# Antibody Fv substitutions against the putative tautomerase XF_1725

The target is the putative tautomerase XF_1725 from Pseudomonadota.

Target sequence: MPHVVVKMFPGPSEDKKRALADRITEALIESIGSANESVSVAIQEVPSTRWMADVYRPDIEPNMSKLYKRPGYKPF

Starting Fv, numbered sequentially along each chain: VH: EVQLVESGGGLVQPGGSLRLSCAASGFTFSEHLMNWVRQAPGKGLEWVSWIVIGGDITYYADSVKGRFTISRDNAKNSLSLQMNSLRDEDTAVYYCARLLTLAKYRGGGVWGQGTTVTVSS VL: DIQMTQSPSSVSASVGDRVTITCRASQGISYALAWYQQKPGKAPKFLIYAASRLASGVPSRFSGSGSGTDFTLTISSLQPEDFATYYCLQRYANAWTFGGGTKVEIK

The predicted pose of the binder on its target:
Amino acid sequence: MPHVVVKMFPGPSEDKKRALADRITEALIESIGSANESVSVAIQEVPSTRWMADVYRPDIEPNMSKLYKRPGYKPF
Amino acid sequence: EVQLVESGGGLVQPGGSLRLSCAASGFTFSEHLMNWVRQAPGKGLEWVSWIVIGGDITYYADSVKGRFTISRDNAKNSLSLQMNSLRDEDTAVYYCARLLTLAKYRGGGVWGQGTTVTVSS
Amino acid sequence: DIQMTQSPSSVSASVGDRVTITCRASQGISYALAWYQQKPGKAPKFLIYAASRLASGVPSRFSGSGSGTDFTLTISSLQPEDFATYYCLQRYANAWTFGGGTKVEIK
Repeated sequence: MPHVVVKMFPGPSEDKKRALADRITEALIESIGSANESVSVAIQEVPSTRWMADVYRPDIEPNMSKLYKRPGYKPF
Repeated sequence: EVQLVESGGGLVQPGGSLRLSCAASGFTFSEHLMNWVRQAPGKGLEWVSWIVIGGDITYYADSVKGRFTISRDNAKNSLSLQMNSLRDEDTAVYYCARLLTLAKYRGGGVWGQGTTVTVSS
Repeated sequence: DIQMTQSPSSVSASVGDRVTITCRASQGISYALAWYQQKPGKAPKFLIYAASRLASGVPSRFSGSGSGTDFTLTISSLQPEDFATYYCLQRYANAWTFGGGTKVEIK
């Protein structure tokens, strides 16, 4: 039962966010055989002024060694 | 050019076996979930099976479960369908297909020309 | 398996007509539905995914709608090249299911 949470800056239209959710779902089907019905995708928009406090420090930095894809940027 | 080419169809008696192959070219085969789809003469499309990119997870239509085995060899860009305990109702054109939309910039899904399997006593 | 009931099984129409084809799922499938076009002796061609999104290169006269159990493919002004059989495909469950097809014929 995959559940995916995408945290990103505001900007993309609702249509682009739905297209993104569809592509994430298809990637899970293709890679690990998830059923479409088993997948949920949430998109949480986080203001750029809150990224370090709400996303980087709590989710990224403490888990750096466990990330399957690391960020190419540093704390700002 | 994206291509899928099926082979291995033929005439076989009920209870017999047949192995279909599909050669892929023009795209990164190992990055796509692959399918077999069949169409009986004068009938509609029937999905048969899919296989994930790693080849370790598969699903089958109830009509073929336990008799057919889908497999892939990513090093050879090939998809296969081993068909055992064949029945008259398995008579169809069998298509190799890429059905998911991840490759949208190349016109969406890709289908082969099909290979014909005839099960007849 | 999820059953897909497609109707009508065939329709006779003239060039320029509006054609509507329906597909009903035996259970809710959200918007996990694709549409395909097949001409005689040819492999199917992809038209619509996610119930309403046109595949690349598909003419704007094709549109899809619906969610849950009831889905519609509409051809707003039928062209000579649109005479074909149309299939829906659910990809909601692990086992995928085509509808029975709708043949669009020249009147």

None of these binders has been made or assayed; all structures and binding outcomes are predictions.

## 1. Heavy A103S and light N94R

The heavy A103S, light N94R variant shows improved predicted binding. In CDR-H3, serine brushes target R23, where alanine has no steady contact. In CDR-L3, arginine keeps asparagine's hydrogen bond to the target G33 backbone but gives up packing against A35. These small shifts do not explain the gain. Both substitutions enter the parent sequence, the best design so far.

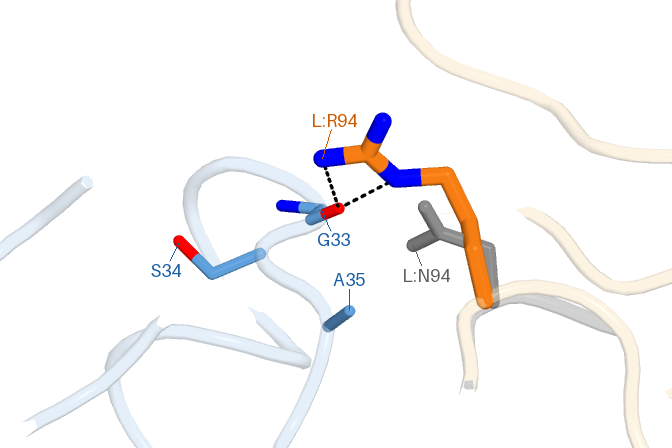
Light N94R beside target G33, S34 and A35, with the old side chain gray, the new one orange and the target blue. Each close-up shows one of several predicted models, with close polar atoms joined by dashes; only those that persist from model to model count as bonds in the text.

## 2. Heavy L33Y

If the binder takes on heavy L33Y, its engagement with the target will likely be severely impaired. This CDR-H1 leucine rests against target helix residues I29 and E30, with a backbone hydrogen bond to E30. The candidate cannot be placed reliably on the target, perhaps because a ring does not fit here. Leucine stays.

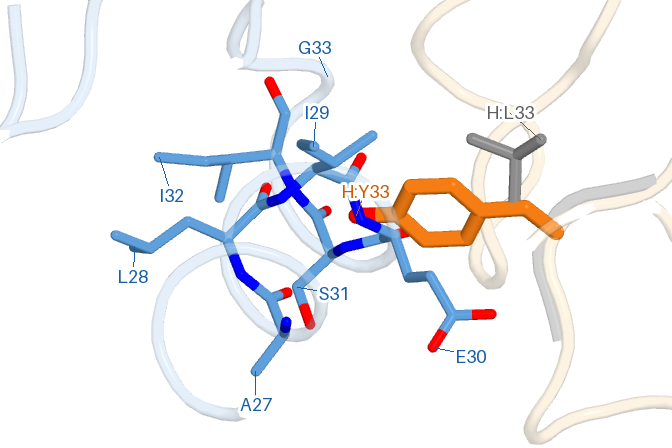
Heavy L33Y, overlaid on the parent pose, near target I29 and E30.

## 3. Heavy T101S

There is reason to expect that heavy T101S makes binding neither stronger nor weaker. Both residues only graze target E26 from CDR-H3, so threonine's extra methyl group seems to contribute little. The parent sequence keeps threonine.

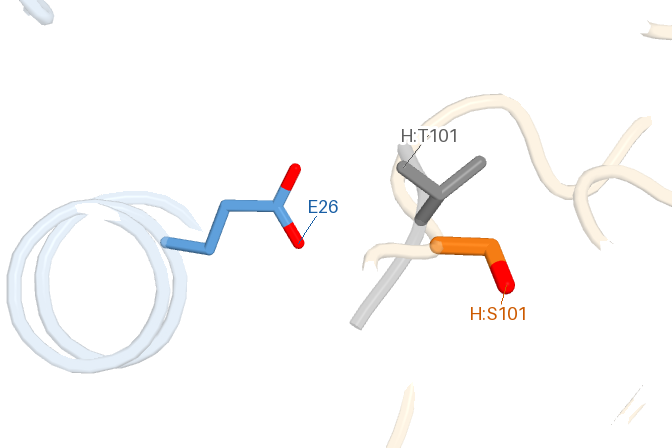
Heavy T101S beside target E26.

## 4. Light Y92P

The short version for light Y92P: likely worse binding. The CDR-L3 tyrosine lies against target N36 and E37 and pairs with them through backbone hydrogen bonds. Proline, which has no amide hydrogen and restricts the backbone, makes only glancing contact, a plausible cause of the decline. Heavy L100 also loses target I29 and E30, and light R94 its bond to target G33. New heavy-chain contacts apparently do not compensate, and the candidate is dropped.

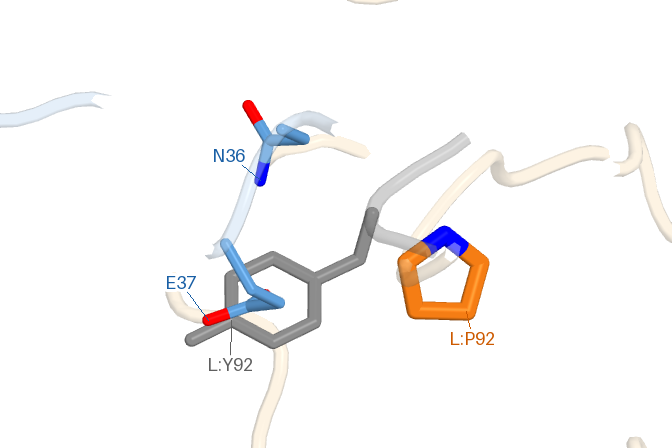
Light Y92P beside target N36 and E37.

## 5. Light Y92L and light R94Q

In this binder, light Y92L with light R94Q is predicted to reduce binding. Leucine retains the backbone pairing and packing at target N36 and E37, while glutamine keeps the bond to target G33 and adds contact with A35. The cost may lie elsewhere: heavy L100 loses target I29 and E30, although heavy L102 gains target T25. Neither substitution can be blamed alone, and neither is kept.

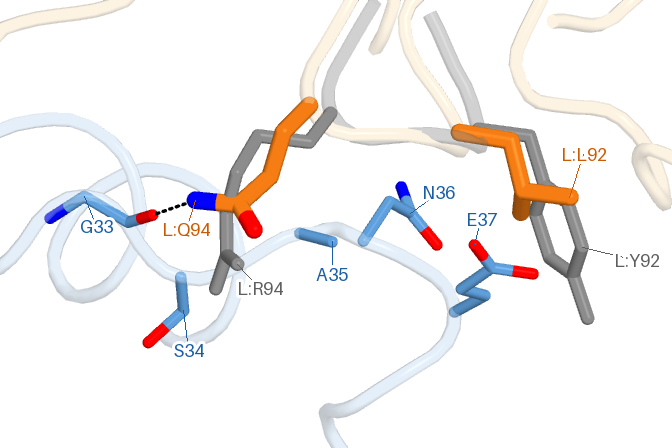
Light Y92L and light R94Q along target G33 to E37.

## 6. Heavy G54T and light A32V

The computed verdict on heavy G54T with light A32V is improved binding. In CDR-H2, threonine just reaches target S31, where glycine has no steady contact. In CDR-L1, valine turns a faint contact with target N36 into packing. The larger side chains may fill spare room, though their contributions cannot be separated. Both join the parent sequence.

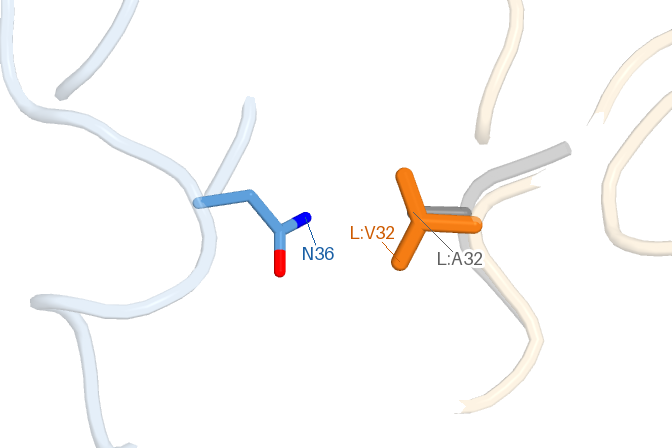
Light A32V beside target N36.

## 7. Heavy I53L and heavy S103E

The heavy I53L, heavy S103E variant shows reduced predicted binding. Leucine preserves the CDR-H2 backbone bond to target E30 and the packing against E30 and S31. Glutamate only skims target R23, against which the parent's serine now rests. Heavy L102 loses its backbone bond to target E26, and heavy R106 its salt bridge to target E30. Negative charge may be unwelcome near these glutamates, but this pair does not isolate that effect. Neither substitution is kept.

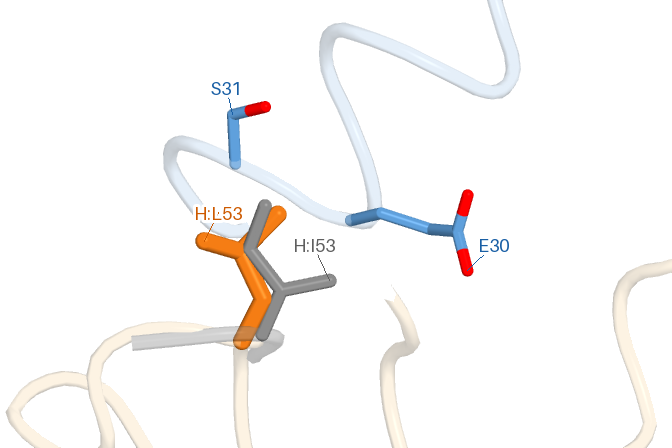
Heavy I53L beside target E30 and S31.

## 8. Heavy L102Y

If the binder takes on heavy L102Y, its engagement with the target will likely be preserved. Tyrosine maintains this CDR-H3 position's packing and backbone bond with target E26 and also reaches D22 and R23. The wider contact brings no clear benefit, so leucine stays.

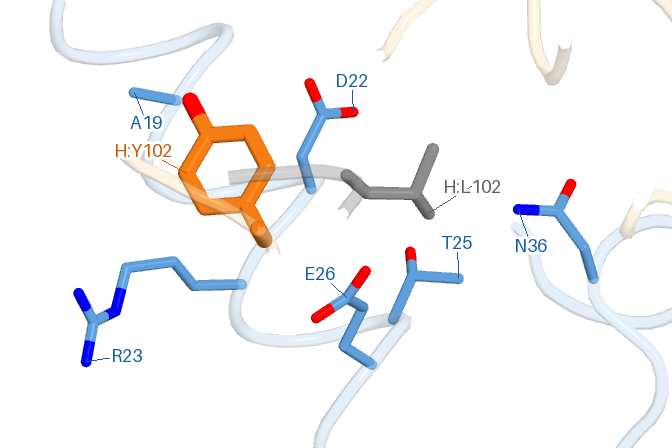
Heavy L102Y near target D22, R23 and E26.

## 9. Heavy L33H and light Y92N

There is reason to expect that heavy L33H with light Y92N makes binding much weaker. More polar residues replace the leucine on target I29 and E30 and the tyrosine on target N36 and E37. Disrupted packing at both sites is a possible cause, but the modelled complex is too uncertain to show the new contacts. The parent sequence stands.

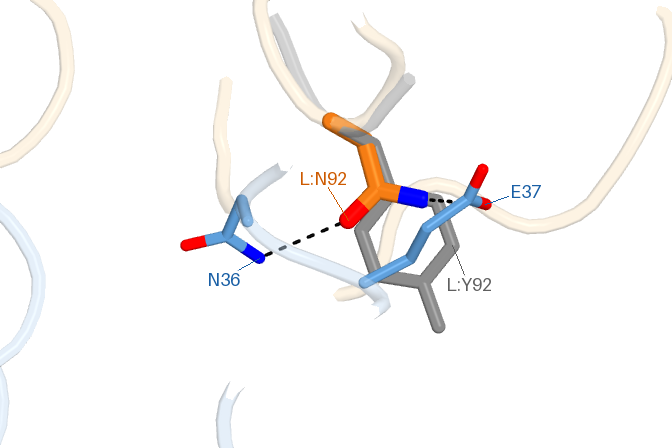
Light Y92N beside target N36 and E37.

## 10. Heavy W50M and light R94M

The short version for heavy W50M with light R94M: likely worse binding. The CDR-H2 tryptophan covers target G33, which methionine hardly reaches. Light M94 loses both arginine's bond to the target G33 backbone and its current contact with A35. A glycine offers mostly backbone, which may suit a flat ring and a hydrogen-bond donor better than two methionines. Heavy Y59 gains a bond there, but the candidate is set aside.

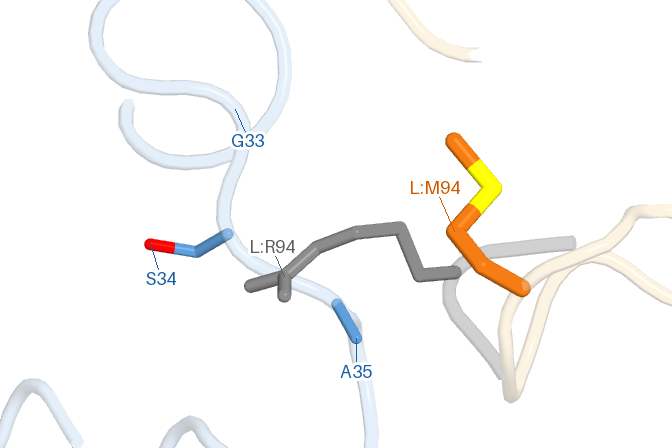
Light R94M beside target G33, S34 and A35.

## 11. Heavy T101R and light Y31F

In this binder, heavy T101R with light Y31F is not expected to alter binding appreciably. Arginine keeps the backbone bond that heavy T101 now makes with target E26. In CDR-L1, removing the tyrosine hydroxyl costs a hydrogen bond to target D22, and the salt bridge from heavy R106 to target E30 also disappears. These links may be dispensable, or the new arginine may offset their loss. Neither substitution is adopted.

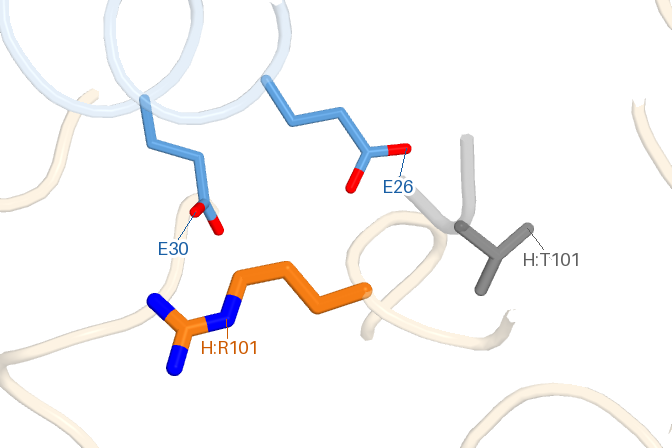
Heavy T101R near target E26 and E30, with the parent overlaid on the candidate's pose.

## 12. Light R94N

The computed verdict on light R94N is reduced binding. Asparagine still meets target A35 but misses the G33 backbone, and heavy L100 loses contact with target I29. Arginine's reach or charge may help. The hydrogen bond is probably only part of the explanation, since asparagine makes it in the starting Fv. Arginine stays.

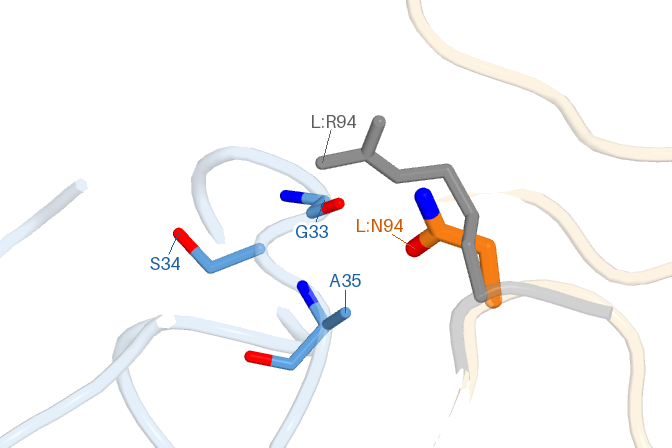
Light R94N beside target G33, S34 and A35.

## 13. Light R91Q

The light R91Q variant shows improved predicted binding. Both CDR-L3 residues have only marginal contact with target N36. The differences appear in CDR-H3, where heavy L102 gains packing against target D22 and T25, and heavy S103 a backbone bond to target E26. The smaller, neutral glutamine may act indirectly, letting that loop settle against the helix. It enters the parent sequence.

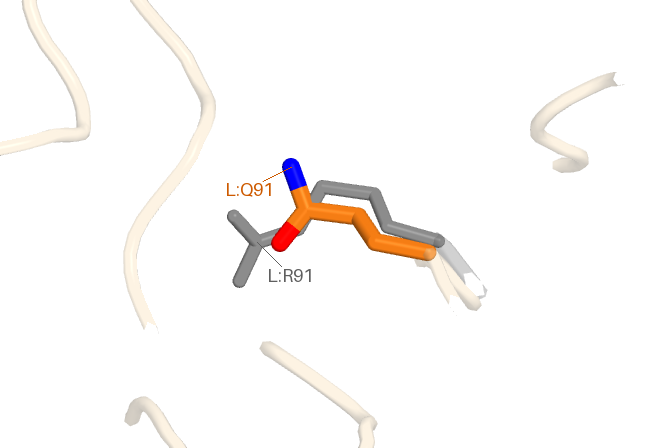
Light R91Q, with no target residue near enough to be drawn.

## 14. Heavy V52I and heavy R106P

If the binder takes on heavy V52I and heavy R106P, its engagement with the target will likely be impaired. In CDR-H2, isoleucine keeps contact with target E30 and adds I32. In CDR-H3, proline gives up arginine's packing against target E26 and E30 and its salt bridge to E30. Because candidate 11 tolerates losing that bridge, lost packing or a constrained loop may matter more, though isoleucine could also contribute. Neither is kept.

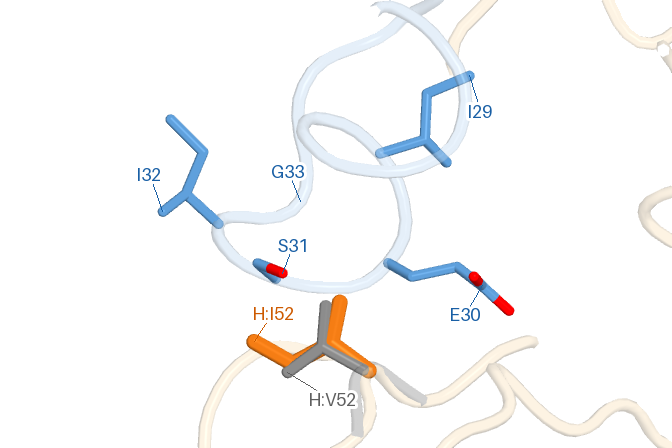
Heavy V52I near target E30 and I32.

## 15. Heavy V52I and heavy L100D

There is reason to expect that heavy V52I with heavy L100D makes binding far weaker. Isoleucine again adds contact with target I32. Aspartate replaces the CDR-H3 leucine's packing across target E26, I29 and E30 with a negative charge close to E26, suggesting repulsion. Heavy T101 gains a hydrogen bond to target E26, but heavy R106 loses its packing there, and heavy L33 its bond to target E30. The parent sequence is unchanged.

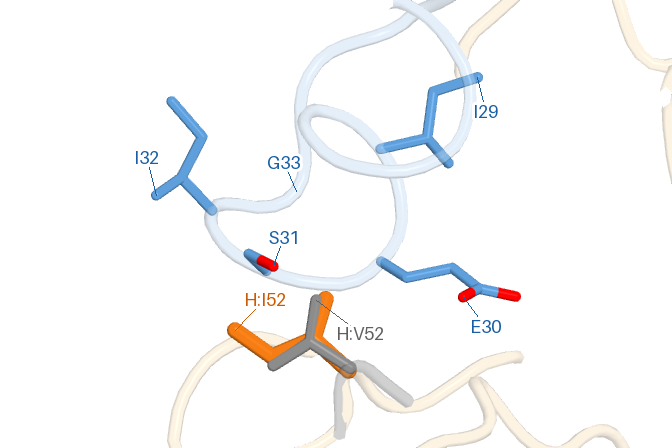
Heavy V52I alongside target I29 to G33.

## 16. Heavy I53L and heavy L100D

The short version for heavy I53L with heavy L100D: likely much worse binding. Leucine retains isoleucine's contacts with target E30 and S31, while aspartate approaches both target E26 and E30. Heavy L102 loses its hold on target E26 as heavy T101 gains bonds there, and heavy L33 again loses its bond to target E30. Heavy L100D is never tried alone, but a large predicted loss with either partner points to the aspartate. Neither substitution is kept.

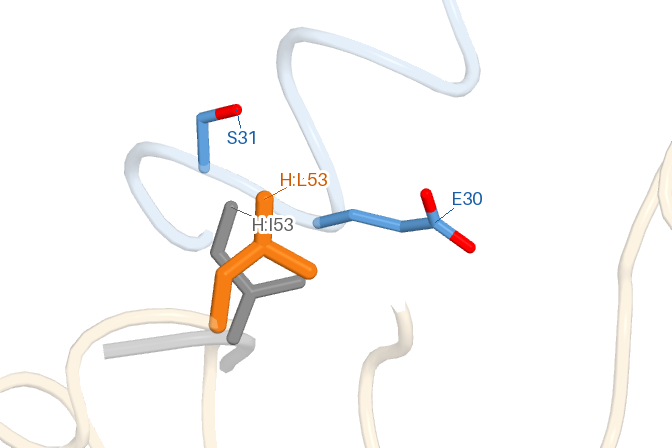
Heavy I53L beside target E30 and S31.

## Best design and what the predictions favor

Candidate 13 is the best design, carrying heavy G54T and A103S with light A32V, R91Q and N94R. It is predicted to bind far better than the starting Fv, and its interface is modelled with confidence.

Final sequence: VH: EVQLVESGGGLVQPGGSLRLSCAASGFTFSEHLMNWVRQAPGKGLEWVSWIVITGDITYYADSVKGRFTISRDNAKNSLSLQMNSLRDEDTAVYYCARLLTLSKYRGGGVWGQGTTVTVSS VL: DIQMTQSPSSVSASVGDRVTITCRASQGISYVLAWYQQKPGKAPKFLIYAASRLASGVPSRFSGSGSGTDFTLTISSLQPEDFATYYCLQQYARAWTFGGGTKVEIK

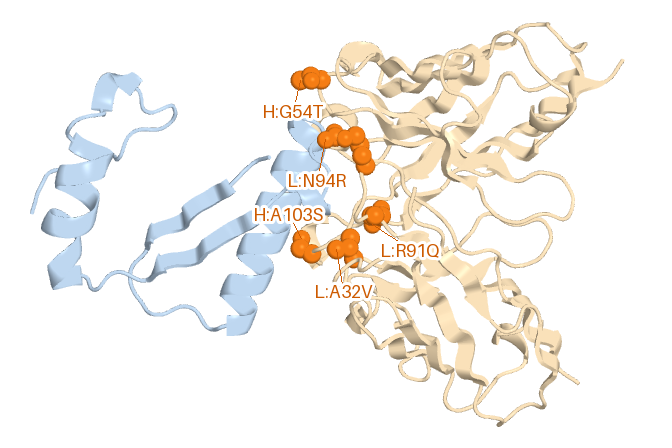
The final complex, with the target pale blue, the binder pale orange and side chains that differ from the start as orange spheres.

Along the target helix from D22 to I32, the predictions favor aliphatic packing supported by backbone hydrogen bonds. Leucines at heavy 33 and 100 appear central, covering target I29 and E30, with heavy V52, I53 and I57 alongside. Heavy R106 adds packing and a complementary charge, and heavy S103 bonds to target E26. Heavy 101 tolerates serine, and heavy 102 tolerates tyrosine.

From target G33 to E37, they favor arginine at light 94 and glutamine over arginine at light 91, despite the latter position's minimal contact. Tyrosine at light 92 supplies packing and backbone pairing. Tryptophan at heavy 50, threonine at heavy 54 and valine at light 32 are supported only by paired substitutions.

The predictions argue against rings at heavy 33 and proline at light 92. On paired evidence, they also disfavor proline at heavy 106 and acidic CDR-H3 residues near target E26 and E30, above all at heavy 100.